The binder covers a mostly helical surface of a hemerythrin-like metal-binding protein from Thermodesulfobacteriota, where nonpolar side chains lie among charged and polar ones. The binder is a 64-residue miniprotein that presents two helices to this surface. All structures and binding effects described here come from computer prediction, not from experiment.

Target sequence: MEAILWKPCYCVGHCLIDRQHQELVHLVNFMIQKVSEQCPKPVIDAILIKLINYAERHFTDEEEVMRTINYPELEAHQKEHERLVMEVFNFKDAFDKGKVTKFDLLEFLKDWLLDHVINEDLRLKKYFL

Starting binder: SRREEILERARELFESAMEEIQEMIREAEEKGDEELVRMMQSFENKLMKDFFLLIRRLRRRMSQ

Here is the predicted structure of the unmutated complex.
Amino acid sequence: MEAILWKPCYCVGHCLIDRQHQELVHLVNFMIQKVSEQCPKPVIDAILIKLINYAERHFTDEEEVMRTINYPELEAHQKEHERLVMEVFNFKDAFDKGKVTKFDLLEFLKDWLLDHVINEDLRLKKYFL
Amino acid sequence: SRREEILERARELFESAMEEIQEMIREAEEKGDEELVRMMQSFENKLMKDFFLLIRRLRRRMSQ
Repeated sequence: MEAILWKPCYCVGHCLIDRQHQELVHLVNFMIQKVSEQCPKPVIDAILIKLINYAERHFTDEEEVMRTINYPELEAHQKEHERLVMEVFNFKDAFDKGKVTKFDLLEFLKDWLLDHVINEDLRLKKYFL
Repeated sequence: SRREEILERARELFESAMEEIQEMIREAEEKGDEELVRMMQSFENKLMKDFFLLIRRLRRRMSQ
């Protein structure tokens, strides 16, 4: 599975948010690398905890930025952040039960990051011109 | 609540990962593989730090 390539269209125009998105991309790429190296399961679990911790830190920082600019959909965005974290745990459970493969886990993480974490934040662009 | 569920799910994941990592450390120690012991202990420490930060962050958000 190929690593995620950072694209300029992922930027929302806020230095902290854009850097943290790039850190999340790097971490998903680290998971892709370790799965391709046939890492043991506890390594996968530890990387997932690290990913969730980074995501929660990013969500906390992002929500504070949104509060500072009086973003009108802050509460809805906070609920989406909680849903995104639960999705990771739910997919991990399916993986542990053998219902999905490790490659399905990587595809899920790529879509989770690009389609939900980064893409939802693109609505912030107009506030940072 | 959803945040309480996230906290419990995070605890379960952490406990499972820590148990397996600690077993790997014990096996490396028995084989005398000092480099692997150091690497896994560093991984263990990072996992504990990440879990502590996650739980603290989740609890703070629940109280808001």

Q: What does p.Arg57Lys + p.Arg61His, in the binder's second helix, do to the starting design?

A: Predicted affinity is lower. Binder Arg57 lay against target Glu56 and Arg57, while binder Arg61 formed salt bridges with target Glu56 and Glu63. Neither replacement holds a steady contact, and the binder sits differently. Histidine, shorter and mostly uncharged, is plausibly a poor partner for these glutamates.

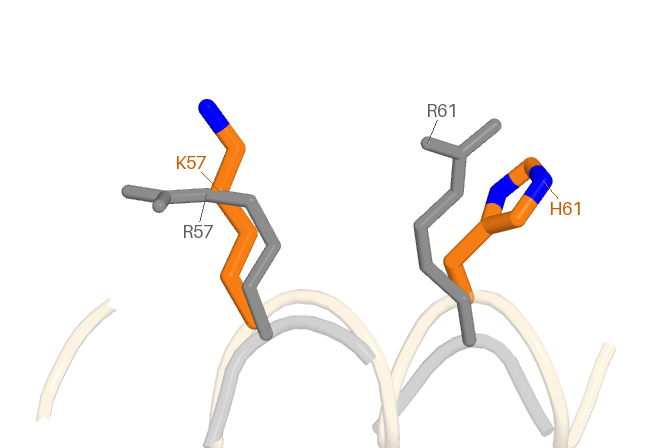
The p.Arg57Lys + p.Arg61His site, with the old binder overlaid on the new pose, old side chains gray and new ones orange; target residues, blue in close-ups, are too distant to appear. In every panel, a dashed line is a polar contact in that particular model; the text goes by what most predictions agree on, which may be fewer bonds.

Q: How does p.Arg9Phe + p.Leu13Val, in the first helix, fare?

A: It is predicted to be severely damaging. Binder Arg9 rested on target Phe89, hydrogen-bonded to its backbone and to Asn90, and paired with Asp93. Binder Leu13 met target Asp45 and Ile49. The variant has no reliable placement, perhaps because phenylalanine cannot make those polar bonds and valine has less reach.

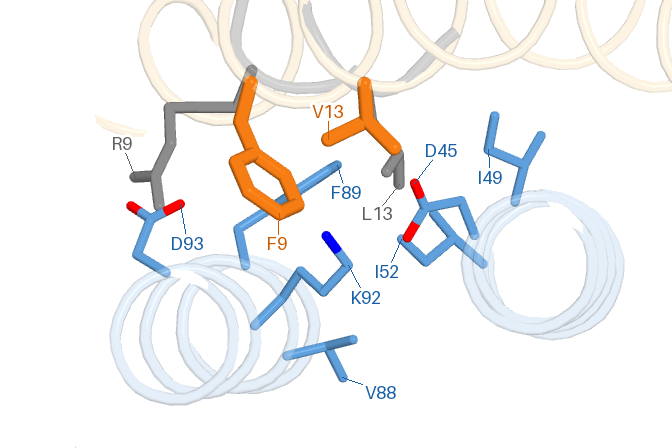
The p.Arg9Phe + p.Leu13Val variant on the earlier pose, with target Asp45, Ile49, Phe89 and Asp93.

Q: What follows from p.Leu53Thr, in the second helix?

A: This edit is expected to enhance affinity and joins the running best. Binder Leu53 only grazed target Asn53, whereas threonine settles against it, suggesting that a small polar group suits this neighbor. The backbone hydrogen bond involving target Asn53 shifts from binder Leu54 to Asp50, and binder Arg61 gains a hydrogen bond to target Thr60.

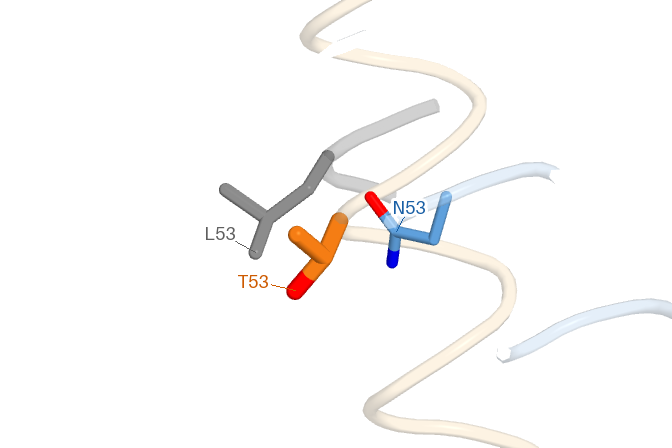
The p.Leu53Thr edit beside target Asn53.

Q: What about p.Phe43Ser + p.Glu44Arg, earlier in that helix?

A: The variant is more likely to bind, by the model, and both edits are kept. Binder Phe43 covered target Pro42, Val43 and Ala46, which serine merely brushes; position 44 has no steady contact before or after. Binder Met39 and Met40 now reach target Pro40, and Met39 also meets Val43, although hydrogen bonds to target Asn53 are lost. Removing the ring may let the methionines approach, but neither edit is tested alone.

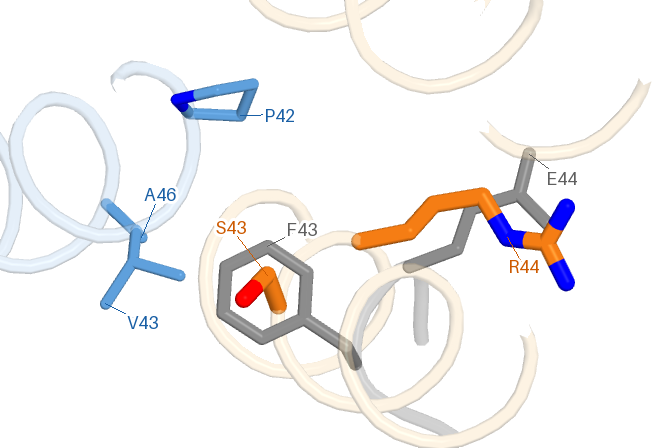
The p.Phe43Ser + p.Glu44Arg edits with target Pro42, Val43 and Ala46.

Q: How does p.Ser43Lys + p.Leu54Ala compare with the running best?

A: It is predicted to destabilize the complex greatly. Binder Ser43 lightly touched the patch around target Val43, and binder Leu54 lay against target Asn53 and Glu56. The pose changes, and neither new residue keeps a steady contact. Alanine may be too small, or lysine ill suited to a nonpolar patch.

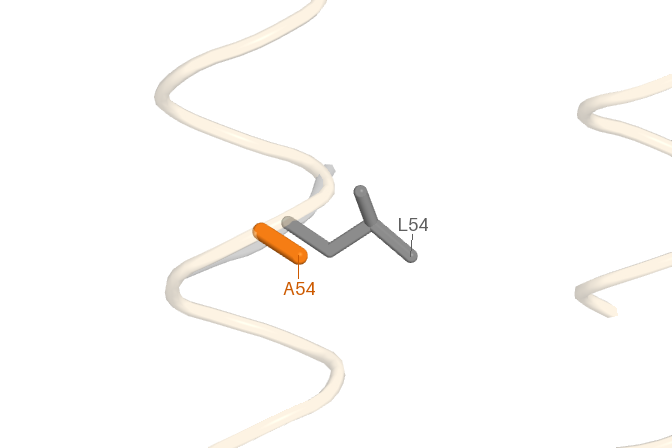
The p.Leu54Ala site, with the old binder overlaid on the new pose and no target residue near enough to draw.

Q: What is the effect of p.Met24His + p.Leu54Ile, one edit in each helix?

A: The pair is expected to reduce affinity. Binder Met24 spanned target Pro40 and Pro42, but histidine retains only Pro42. Binder Ile54 keeps target Asn53 and loses Glu56. Elsewhere, binder Ile6 gains target Phe89 while binder Glu20 leaves target Pro42. Thinner packing at both edited sites is a plausible cause.

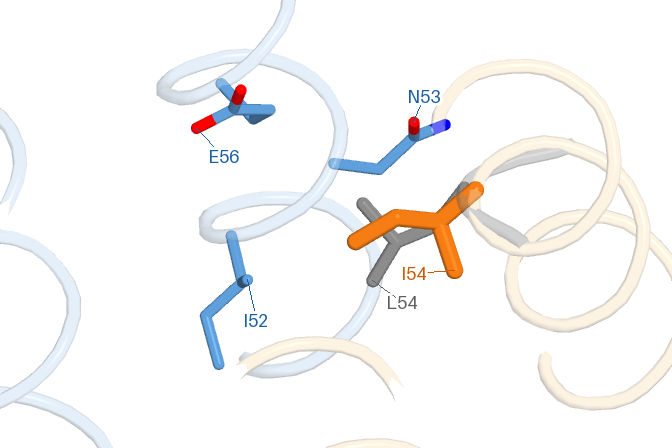
The p.Leu54Ile edit with target Ile52, Asn53 and Glu56.

Q: What happens with p.Asp50Pro + p.Arg61Gln?

A: Predicted affinity is far lower, and the model finds no dependable pose. Binder Asp50 formed a salt bridge with target Lys50, and binder Arg61 engaged target Glu56, Thr60 and Glu63. Both charges disappear, and proline may also distort the second helix.

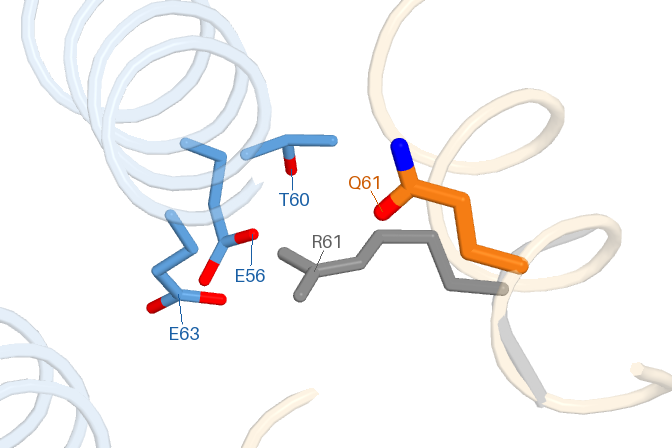
The p.Arg61Gln edit, with the variant on the earlier pose, beside target Glu56, Thr60 and Glu63.

Q: How does p.Phe51Asn, in the second helix, turn out?

A: It is predicted to be damaging. Both residues only skim target Ile49. Binder Arg57 gains a hydrogen bond to target Asn53, while binder Arg61 loses one to target Thr60. These contacts explain little; the phenylalanine may support the binder's own fold.

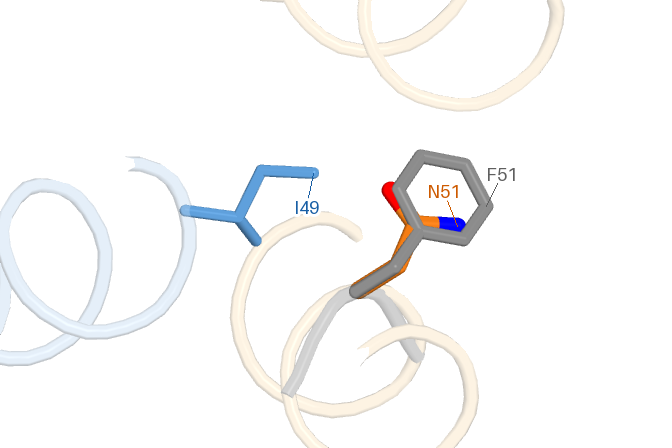
The p.Phe51Asn edit near target Ile49.

Q: What does the model make of p.Arg9Tyr + p.Leu47Asp?

A: The variant is much less likely to bind, by the model. In an altered pose, binder Tyr9 hydrogen-bonds to target Lys92 and Asp96, giving up arginine's hold on Phe89 and Asn90 and its salt bridge with Asp93. Binder Asp47 trades leucine's nonpolar contacts with target Ala46 and Ile49 for a salt bridge to Lys50 and a backbone hydrogen bond with Asn53. The new bonds apparently do not repay the losses.

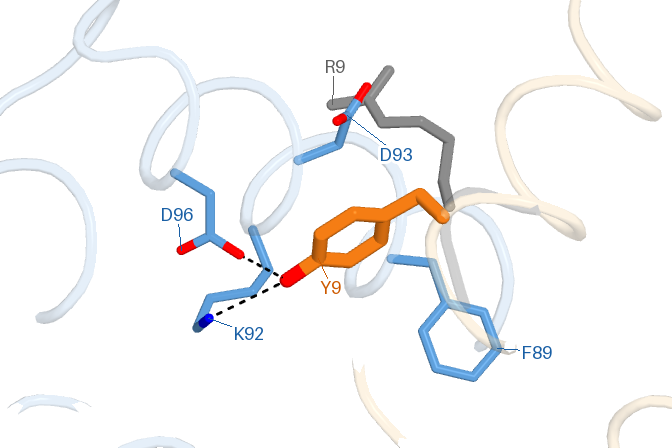
The p.Arg9Tyr edit, with the old binder on the new pose, beside target Phe89, Lys92, Asp93 and Asp96.

Q: What does p.Leu54Ile do by itself?

A: It is expected to reduce affinity sharply, more than it did alongside p.Met24His. Binder Ile54 keeps target Asn53 and adds Ile49 and Ile52, but again loses Glu56. Binder Leu47 leaves target Ala46, while binder Arg57 gains hydrogen bonds to target Asn53. Shape seems to matter here, since isoleucine matches leucine in size but branches nearer the backbone.

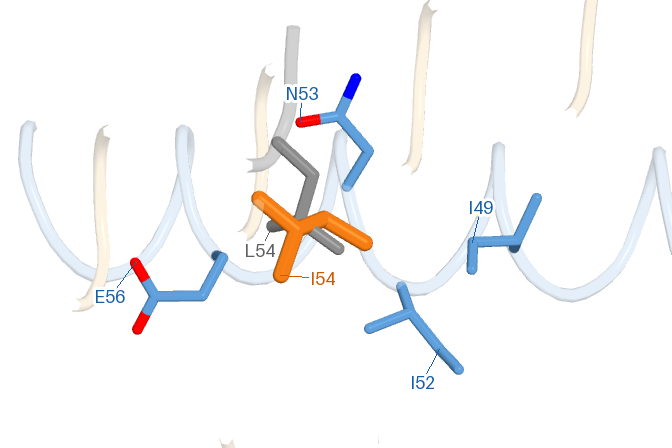
The p.Leu54Ile edit among target Ile49, Ile52, Asn53 and Glu56.

Q: What comes of p.Met48Ile + p.Arg61Lys?

A: The pair is predicted to stabilize the complex and is carried forward. Binder position 48 has no steady target contact either way. Binder Lys61 preserves the salt bridges to target Glu56 and Glu63, though not the contact with Thr60. Binder Leu54 and Arg57 gain hydrogen bonds with target Asn53, and binder Met39 leaves target Val43. Positive charge at 61 appears useful, but either edit could account for the gain.

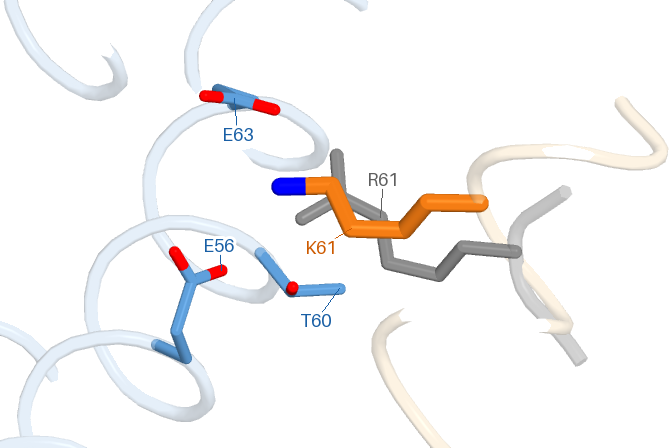
The p.Arg61Lys edit with target Glu56, Thr60 and Glu63.

Q: How does p.Arg9Phe + p.Asp50Asn fare?

A: It is predicted to be highly damaging, with no trustworthy pose. Phenylalanine cannot reproduce binder Arg9's hydrogen bonds to target Asn90 and the Phe89 backbone. Asparagine removes binder Asp50's negative charge where it lay against target Lys50. Either loss could be responsible.

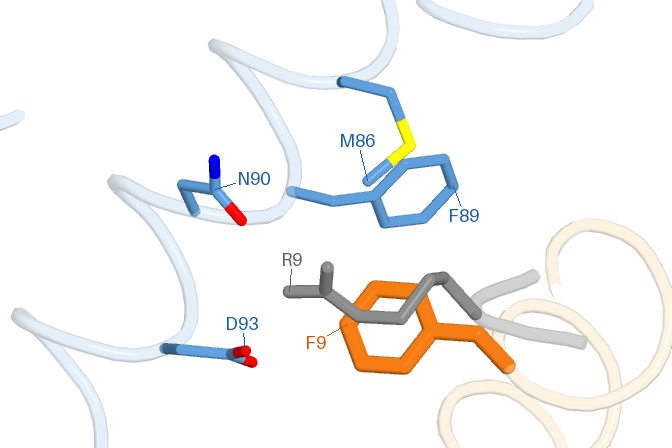
The p.Arg9Phe edit, with the variant on the earlier pose, beside target Met86, Phe89, Asn90 and Asp93.

Q: And p.Glu5Ala + p.Leu13Val?

A: Predicted affinity is much lower. Binder Glu5 rested on target Met86, and binder Leu13 on target Asp45 and Ile49. Shortening both may weaken the first helix's grip, although the variant's placement is too uncertain to show this.

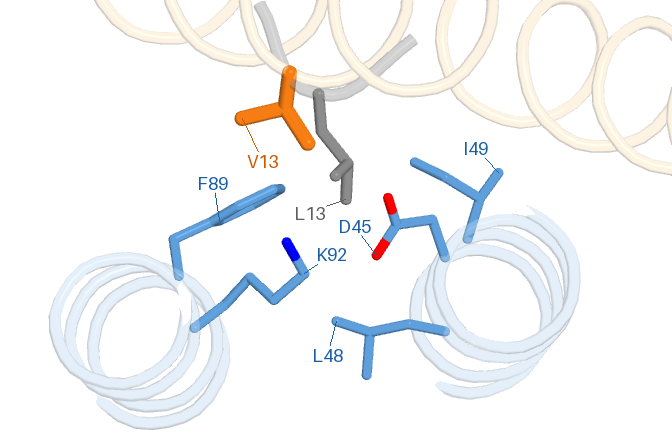
The p.Leu13Val edit, with the variant on the earlier pose, near target Asp45, Leu48 and Ile49.

Q: What results from p.Leu13Met + p.Leu47Arg?

A: By the model, the variant is far less likely to bind, and its pose is unresolved. Both binder leucines contacted target Ile49, with Leu13 also on Asp45 and Leu47 on Ala46. Methionine changes the shape, while arginine brings charge to a nonpolar spot near target Lys50, a likely mismatch.

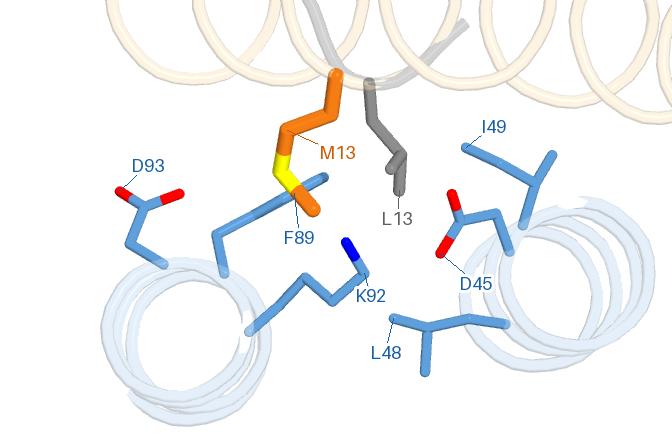
The p.Leu13Met edit, with the variant on the earlier pose, near target Asp45, Ile49 and Phe89.

Q: What is the outcome of p.Ala10Leu + p.Asp50Asn?

A: It is predicted to destabilize the complex severely, leaving no convincing pose. Binder Ala10 sat against target Phe89, where leucine may be too bulky. Binder position 50 again loses its charge beside target Lys50, and the two effects cannot be separated.

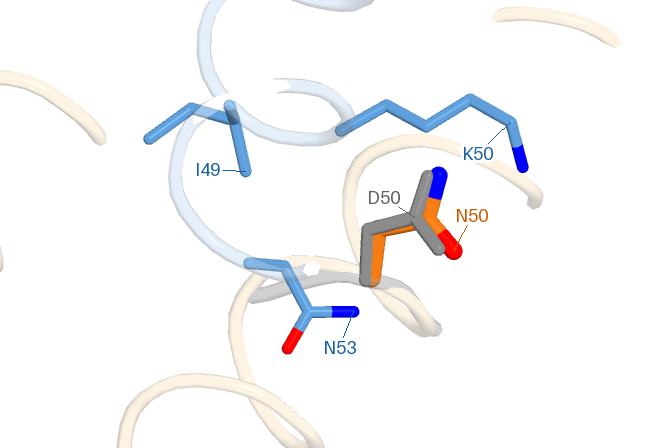
The p.Asp50Asn edit, with the variant on the earlier pose, beside target Ile49, Lys50 and Asn53.

Q: How does p.Ile21Phe + p.Leu36Tyr compare?

A: It is predicted to be advantageous and becomes the running best. Binder Ile21 touched only target Pro42, whereas phenylalanine also covers Val43 and Ala46, the patch that binder Phe43 once occupied. Binder Tyr36 grazes target Pro40, where leucine had no steady contact. Broader nonpolar coverage may explain the gain, though neither edit is isolated.

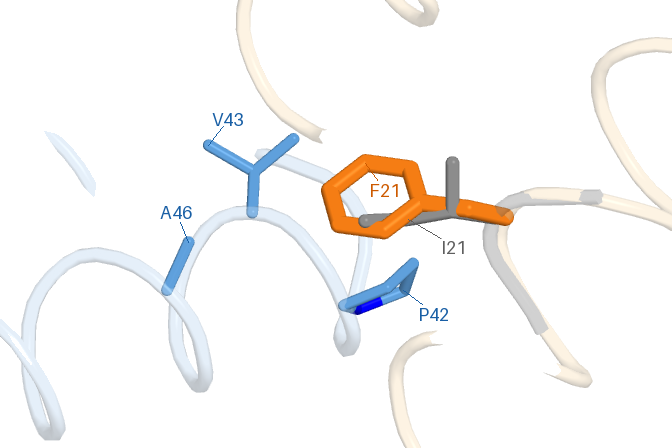
The p.Ile21Phe edit against target Pro42, Val43 and Ala46.

This last variant is the best overall, with a confidently modelled interface and far higher predicted affinity than the start. It carries p.Ile21Phe + p.Leu36Tyr + p.Phe43Ser + p.Glu44Arg + p.Met48Ile + p.Leu53Thr + p.Arg61Lys.

Final binder: SRREEILERARELFESAMEEFQEMIREAEEKGDEEYVRMMQSSRNKLIKDFFTLIRRLRRKMSQ

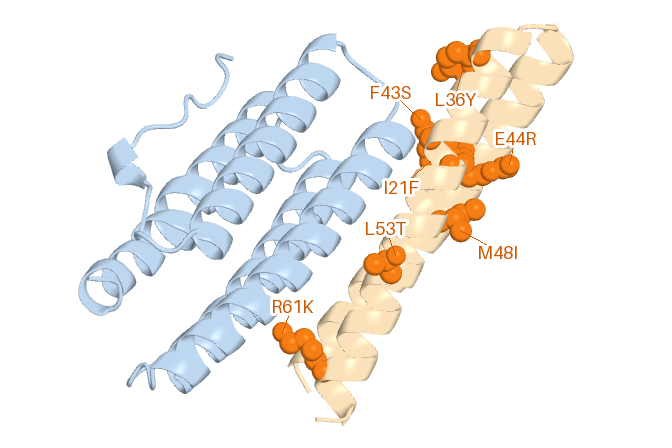
The whole final complex, target pale blue and binder pale orange, with side chains that differ from the start shown as orange spheres.

On the binder's first helix, the predictions favor Arg9 for bonding to target Phe89, Asn90 and Asp93, with a small Ala10 alongside. They favor nonpolar coverage in the middle: binder Leu13 and Leu47 on target Ile49, and binder Phe21 and Met24 around target Pro42, with a small residue at binder 43. Along the second helix, they favor binder Asp50 by target Lys50, Thr53 and Leu54 by target Asn53, and a positive residue at 61 facing target Glu56 and Glu63.

The predictions disfavor aromatic replacements at binder 9, charge at 47, loss of charge at 50 or 61, and shortening or reshaping the leucines at 13 and 54. Much of this rests on paired edits; the clearest single-edit evidence favors threonine over leucine at 53 and argues against isoleucine at 54 and asparagine at 51.